Researcher: The starting design is a nanobody of 119 residues, and its target is a DUF995 domain-containing protein from Hyphomicrobiales, possibly just one domain of it.

Target sequence: MSGFRTLMLLGAIAGAVSTLSSGAEAAQSKMTKPPVDSTPLTSEELFKLYNNRSWIWKEGAGYFAVKQRQFNAWTAEGKGSYGLGHWFLTDPGKLCFKATWYAKAGNAIALTCFSHRKKGNVVFQKREPEGEWYAFKTAPASLSDEYRKVRPGDYVTARFNRVRTRLSQ

Starting nanobody: EVQLVESGGGVVQPGGSLRLSCAASGSTSNVLAMAWYRQAPGKQRELVALIFSSGSIDSADSVKGRFTISRVNAKDTVYLQMNSLRPEDTALYYCYMDQQFPRGAATYWGQGTLVTVSS

Co-folded model of the target and the binder:
Amino acid sequence: MSGFRTLMLLGAIAGAVSTLSSGAEAAQSKMTKPPVDSTPLTSEELFKLYNNRSWIWKEGAGYFAVKQRQFNAWTAEGKGSYGLGHWFLTDPGKLCFKATWYAKAGNAIALTCFSHRKKGNVVFQKREPEGEWYAFKTAPASLSDEYRKVRPGDYVTARFNRVRTRLSQ
Amino acid sequence: EVQLVESGGGVVQPGGSLRLSCAASGSTSNVLAMAWYRQAPGKQRELVALIFSSGSIDSADSVKGRFTISRVNAKDTVYLQMNSLRPEDTALYYCYMDQQFPRGAATYWGQGTLVTVSS
């Protein structure tokens, strides 16, 4: 019964990233399998991609901090929410964050993971467990790459604090 | 718990060299990477060089060709060889360790060692 509320809170983060998957799933159901001849990213490659970077979503953002491997995030979806937790890397090729998400309706703990595979200089990403594979970083790079939304530095904590303060009222 | 102890900082003339060392002790299994970061007065802390447990290295563009990170596997010790030092390399240098577990991670910092490059 509570699974819907947990999925909806997770949907705020996944919704920002899954903009590729909702349309892609309907048109490209065969992308449920890994890209042919691709290999998982190593923990080293994932560390380079995410450490000290902010992932900018359609209606939110998350920061992968160096200190304590903290993960801070906010969303504007609905009445807004914020997430606080930690990020880590796991095989095969997964970036994960485990966070408590706080919204007006309540809070929930969630584990969110994205798998990464490469073929040549192209990186593919999939939201676990049931997302579809899509090109995350193309070669040559495209302005539409999701990778371009993973920006160096902290673009999250100021708004995270404002959302946190607003929701504590 | 892990403790990181840096040494080797000091005052050096431009063009000179220094070698920093960082000794790790405690529960040092499952290391993904060790690194050197630096923080100059009034600036944000920045990555200088990183060495993964695999031996793979990543360095900041500003220090490539001048600084070399290395590791001694038997002692969990990392070094930063700094050559052709410039005044802009003046900073507090921190040792960093990242441990990666199947469902989590731990991170540790040293207290820092000061490097001053001045004539």

Numbering runs sequentially along each chain, not by an antibody scheme. How does the nanobody sit?

Modeller: The prediction gives it no reliable position on the target. All structures and outcomes here are computed, and none has been confirmed by experiment. Each mutant is compared with the parent, the best design so far.

Researcher: Take R103->Y in the nanobody's CDR3, where the arginine has no dependable contacts. Is the mutant predicted to bind less or more avidly?

Modeller: More avidly, and it becomes the parent. Y103 lies against target F88. Pairing aromatic rings may help settle the loop.

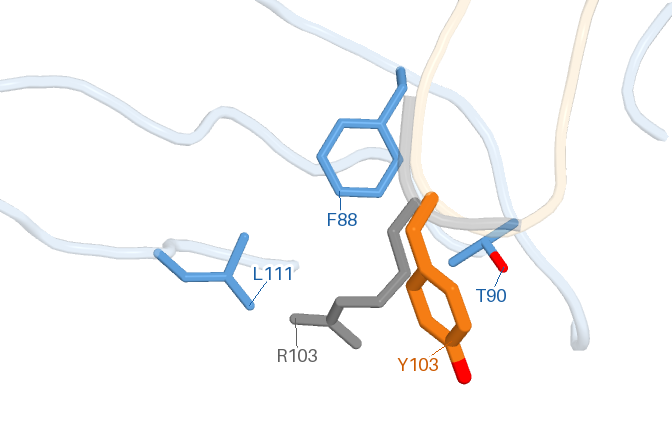
R103->Y near target F88, T90 and L111, with the old side chain gray, the new one orange and target residues blue. Only one of the repeated predictions is pictured each time, with dashes for its possible hydrogen bonds; a bond that most other predictions lack is treated as absent in the text.

Researcher: A33 in CDR1 makes no lasting target contact. True or false: A33->W would boost predicted affinity.

Modeller: False; it drops sharply, and the pose becomes uncertain. This parent may be unable to accommodate so large a ring.

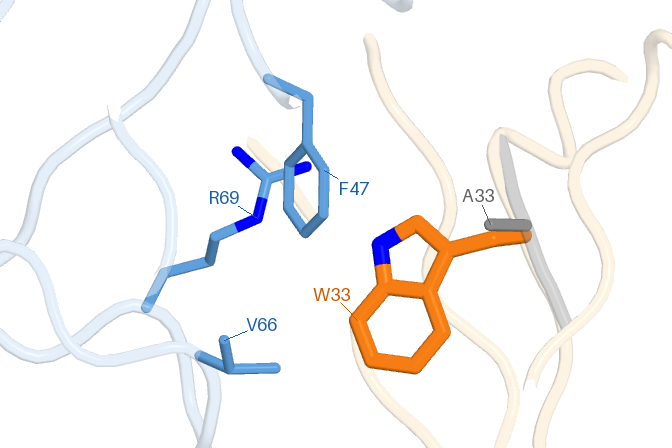
A33->W near target F47, V66 and R69.

Researcher: Its neighbour L32 rests on target S43 and F47. Rate L32->F: helps, hurts, or neutral?

Modeller: It hurts predicted binding, and no clear pose remains. A rigid ring probably fits against that helix less well than leucine.

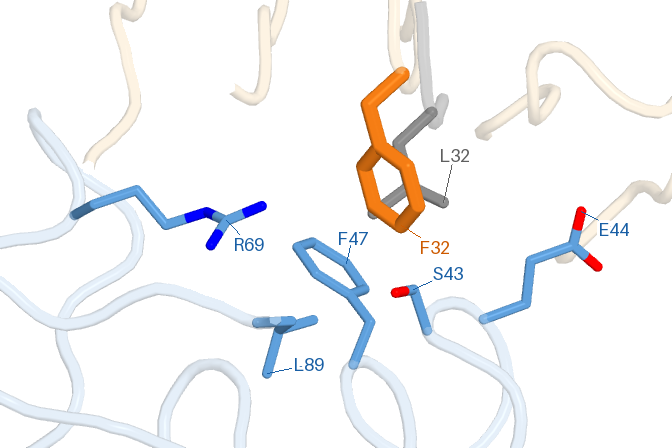
L32->F near target S43, E44 and F47.

Researcher: T107 in CDR3 touches target Q68 and hydrogen-bonds to its backbone. Is T107->N expected to bind less or more avidly?

Modeller: About equally, so the parent stays. N107 keeps those contacts and also bonds to the backbone of target V66, with no evident benefit.

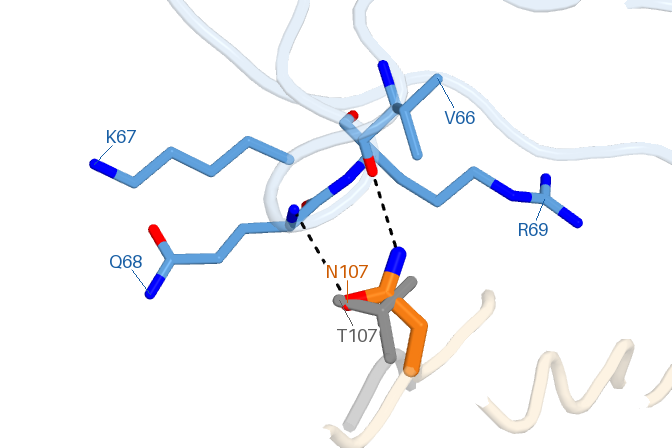
T107->N near target V66, K67, Q68 and R69.

Researcher: D98 in CDR3 forms a salt bridge with target R69. True or false: D98->R would raise computed affinity.

Modeller: False; it falls steeply, and the docking is no longer reliable. The swap removes the arginine's acidic partner and likely adds repulsion.

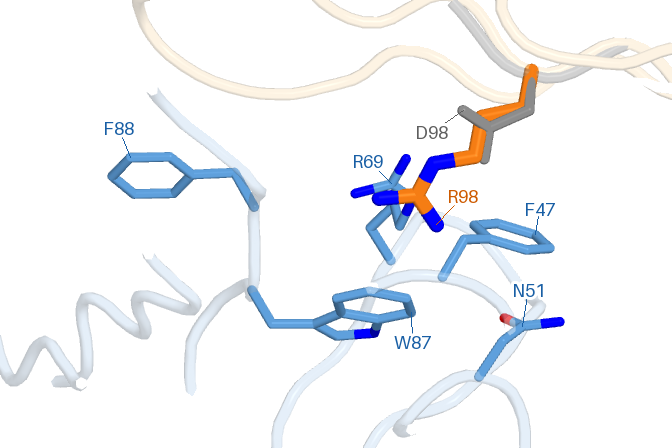
D98->R laid onto the parent's pose, near target F47, N51 and R69.

Researcher: P102 in CDR3 hydrogen-bonds through its backbone to target T90. How does P102->F rate?

Modeller: It hurts in the prediction, leaving the placement unresolved. Proline restricts the backbone, which may hold the loop in shape for that bond.

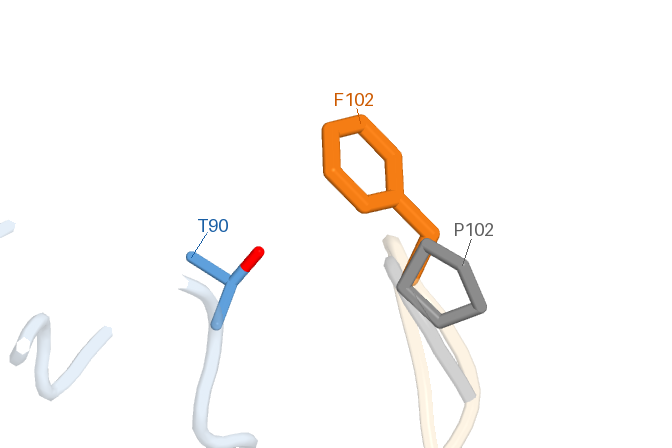
P102->F near target T90.

Researcher: Now combine L32->F and T107->N, replacing the leucine on target S43 and F47 and the threonine on target Q68. Less or more avid, as modelled?

Modeller: Less avid, with no settled pose. That resembles L32->F alone on this parent, so phenylalanine is the likely cause, and asparagine does not compensate.

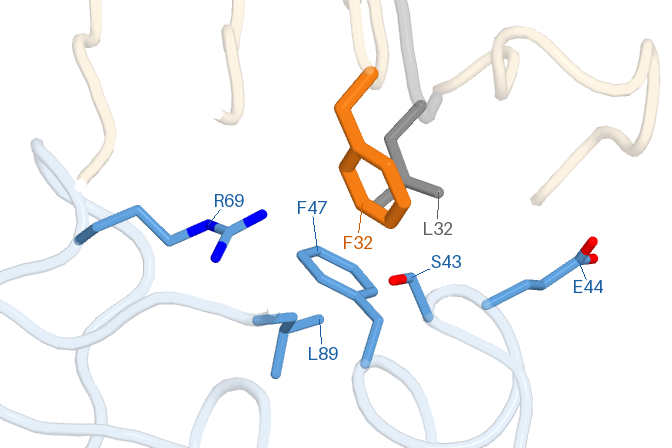
L32->F in the double mutant, near target S43, F47 and L89.

Researcher: True or false: L32->Y, at that same contact with target S43 and F47, would lift predicted affinity.

Modeller: False; it plunges, and the pose is again uncertain. Both aromatics fare worse than leucine, suggesting limited room, and tyrosine adds a hydroxyl to accommodate.

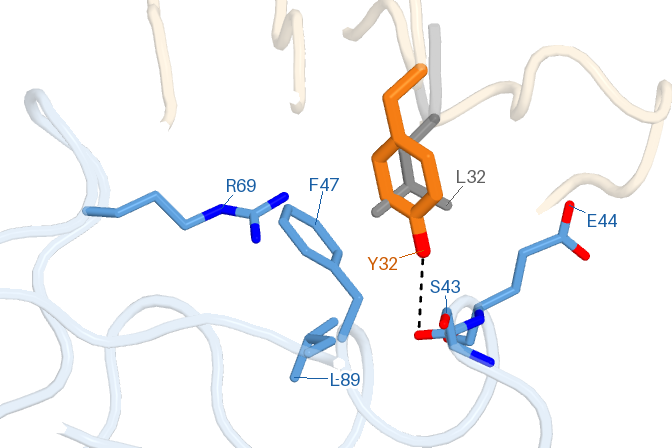
L32->Y near target S43, E44 and F47.

Researcher: L50 in CDR2 also leans on target F47. Does L50->M help, hurt, or neither?

Modeller: It helps predicted binding and joins Y103 in the parent. M50 stays on target F47, while nanobody L32 now also reaches target E44. A flexible, unbranched chain may mould better to the ring.

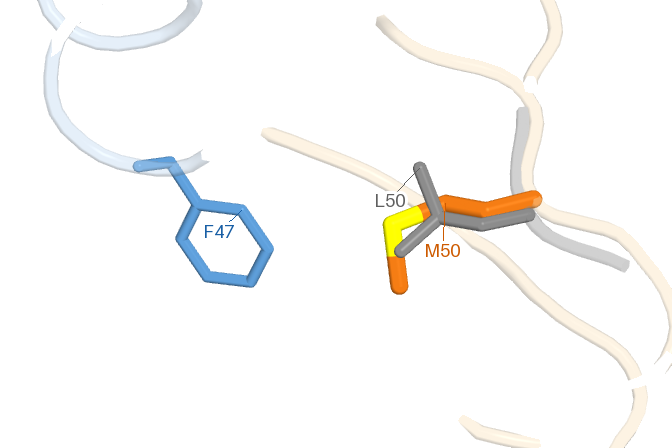
L50->M near target F47.

Researcher: With that methionine on target F47, is M50->I predicted to bind less or more avidly?

Modeller: Far less avidly, with no trustworthy pose. Leucine, methionine and isoleucine are all hydrophobic, so shape probably decides. Isoleucine branches next to the backbone and is the least adaptable.

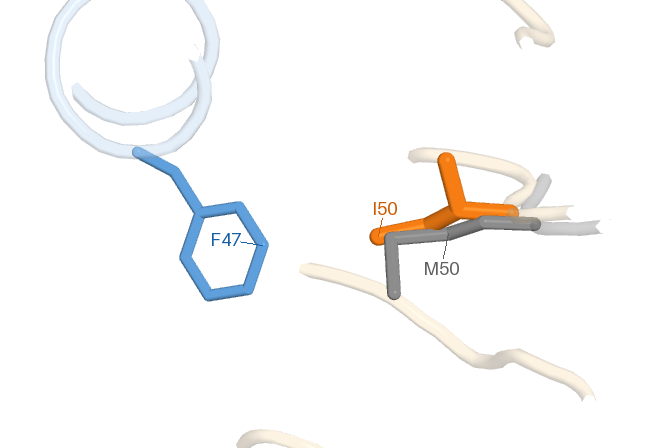
M50->I near target F47.

Researcher: Q100 in CDR3 hydrogen-bonds to target R69 and to the backbone of target L89, which it also rests against. True or false: Q100->R would boost modelled affinity.

Modeller: False; it goes down a long way, and the binding position is unclear. Glutamine's amide both donates and accepts hydrogen bonds. Arginine's side chain only donates, and would bring positive charge near target R69.

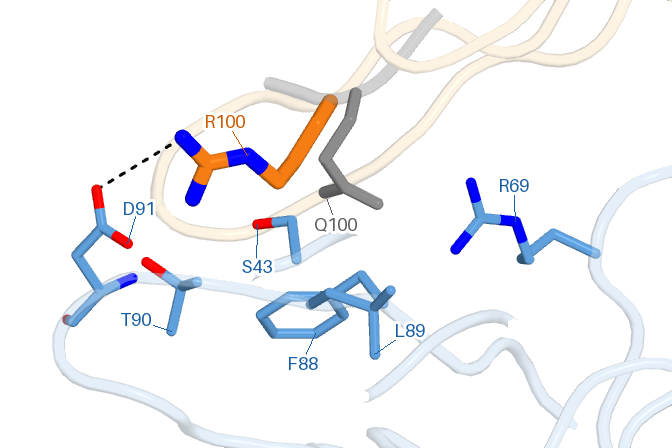
Q100->R near target R69, L89 and T90.

Researcher: Y103 sits against target F88. How would you rate Y103->F?

Modeller: Neutral in the prediction, so tyrosine stays. F103 makes the same contact, suggesting that the hydroxyl is dispensable.

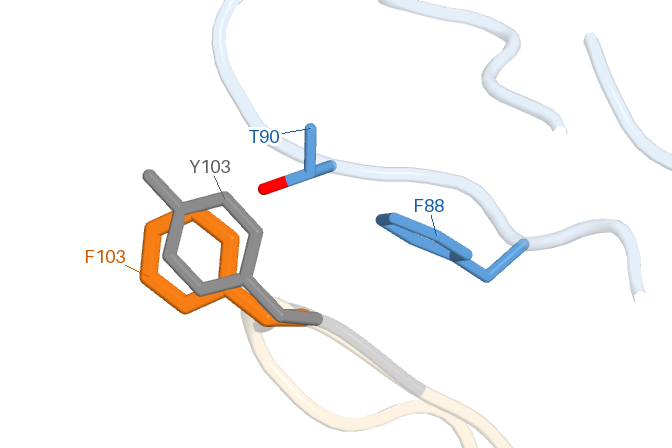
Y103->F near target F88 and T90.

Researcher: In the M50 parent, P102 still has its backbone bond to target T90. Is P102->F expected to bind less or more avidly here?

Modeller: Much less avidly, and the pose is unresolved. A loss in both parents supports the idea that proline shapes this loop, though phenylalanine's bulk could also be responsible.

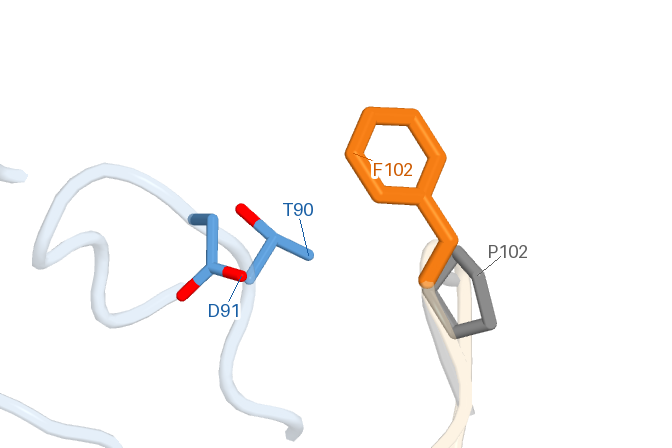
P102->F near target T90 and D91.

Researcher: In CDR3, Y96 lies on target V66, and T107 now only grazes target V66, Q68 and R69. True or false: Y96->V with T107->N would raise predicted affinity.

Modeller: True, it goes up, and both swaps carry forward. V96 has no persistent target contact, but framework Y37 now meets target V66. N107 hydrogen-bonds to the backbones of target V66 and Q68, and its own backbone bonds to Q68. Framework R45 also comes near target K67, a potentially repulsive pairing.

Trimming the tyrosine may let this target loop nestle closer. But Y96->V has no mutant of its own, and T107->N alone is neutral in an earlier parent, so the credit belongs to the pair.

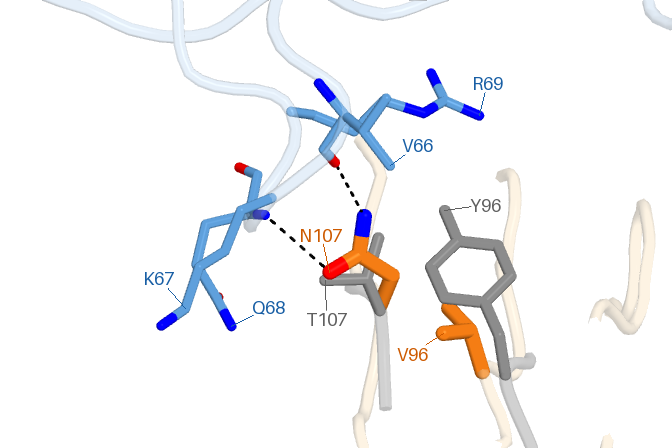
Y96->V and T107->N near target V66, K67, Q68 and R69.

Researcher: D98 now touches target F47 as well as bridging to target R69. Rate D98->Y.

Modeller: It hurts predicted binding badly, with no dependable placement. Tyrosine might seem suited to target F47, but it cannot form the salt bridge, which probably matters more.

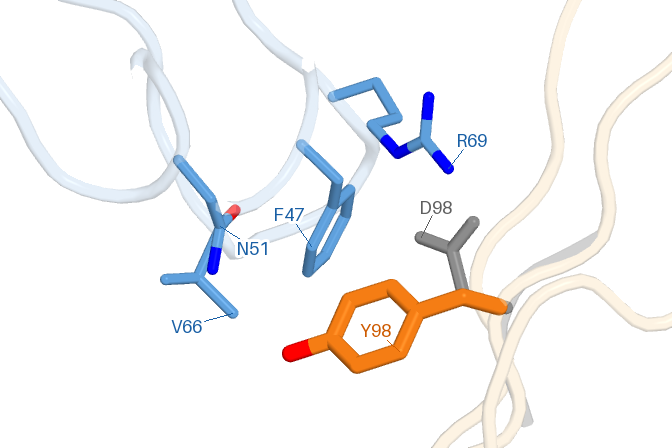
D98->Y near target F47, V66 and R69.

Researcher: A33 still has no regular contact with the target. On this parent, is A33->W modelled to bind less or more avidly?

Modeller: More avidly, and it becomes the parent. W33 presses against target F47 and V66, although nanobody S56 loses its hydrogen bond to target K48.

The same swap is very damaging in the earlier parent, which lacks L50->M, Y96->V and T107->N. Perhaps the smaller residue at 96 frees room for tryptophan to cover this hydrophobic patch, but no mutant isolates which change allows it.

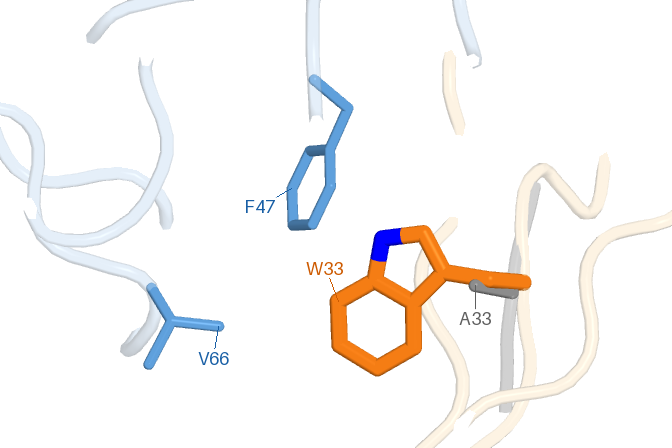
A33->W near target F47 and V66.

Researcher: D98 retains its salt bridge to target R69. True or false: D98->I would boost computed affinity.

Modeller: False; it drops heavily, and the pose is uncertain. Positive, aromatic and aliphatic replacements all do much worse here, which points to the negative charge as the feature that counts.

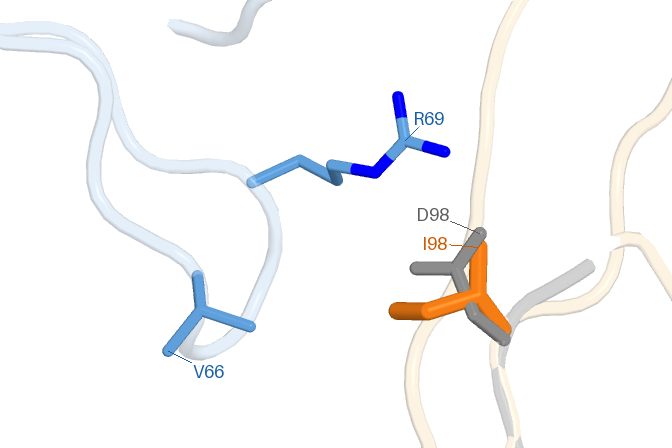
D98->I laid onto the parent's pose, near target V66 and R69.

Researcher: F52 in CDR2 lies across target E44, F47 and K48. Does F52->K help, hurt, or leave things level?

Modeller: It hurts greatly in the prediction, and no reliable pose emerges. Lysine could in principle pair with target E44, but it likely sacrifices the ring's broad packing and puts a like charge near target K48.

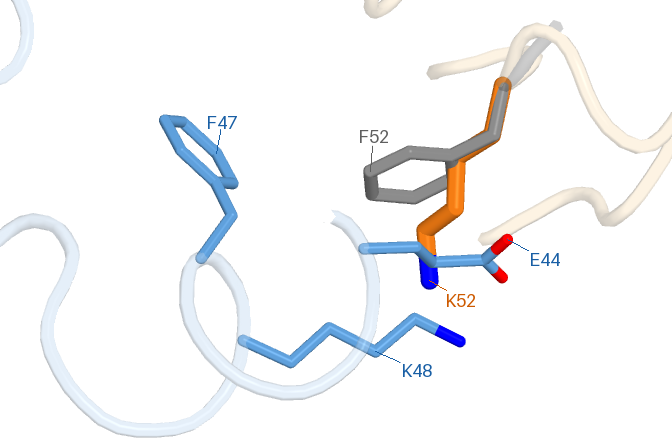
F52->K laid onto the parent's pose, near target E44, F47 and K48.

Researcher: Which design comes out best overall?

Modeller: The one carrying A33->W, L50->M, Y96->V, R103->Y and T107->N. It is predicted to bind far better than the start, with a confidently modelled interface.

Final nanobody: EVQLVESGGGVVQPGGSLRLSCAASGSTSNVLWMAWYRQAPGKQRELVAMIFSSGSIDSADSVKGRFTISRVNAKDTVYLQMNSLRPEDTALYYCVMDQQFPYGAANYWGQGTLVTVSS

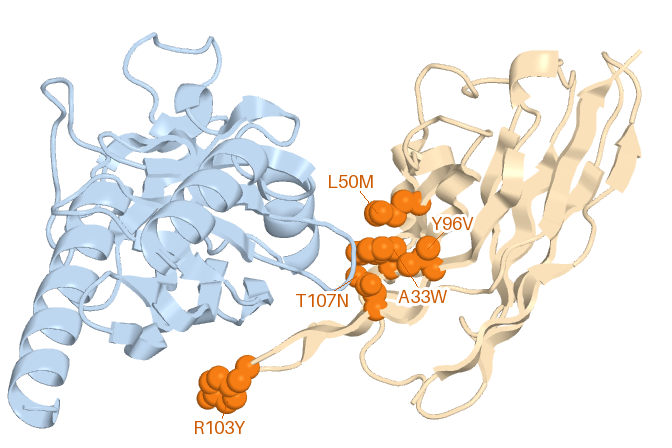
The final complex, with the target pale blue, the nanobody pale orange and the side chains that differ from the start as orange spheres.

Researcher: What does this target want from a binder?

Modeller: The predictions favor a closely fitted hydrophobic cluster around target F47. In the nanobody that means leucine at 32, flexible methionine at 50 and an aromatic ring at 52. Tryptophan at 33 extends the cluster to target V66, which Y37 also touches, but is favored only in the parent with M50, V96 and N107. At the edge, nanobody S54 and S56 hydrogen-bond to target E44.

They also favor polar partners for target R69: an acid at 98 and an amide at 100, with nanobody A105 packed alongside. Asparagine at 107, accompanied by valine at 96, bonds to the target backbone at V66 and Q68, and proline at 102 keeps a backbone bond to target T90. Tyrosine and phenylalanine do about equally well at 103, although their contact with target F88 is not among those seen in the final model.

The predictions argue against aromatics at 32, isoleucine at 50, lysine at 52 and phenylalanine at 102. Around target R69, they favor keeping the acid at 98 and avoiding positive charge at both 98 and 100.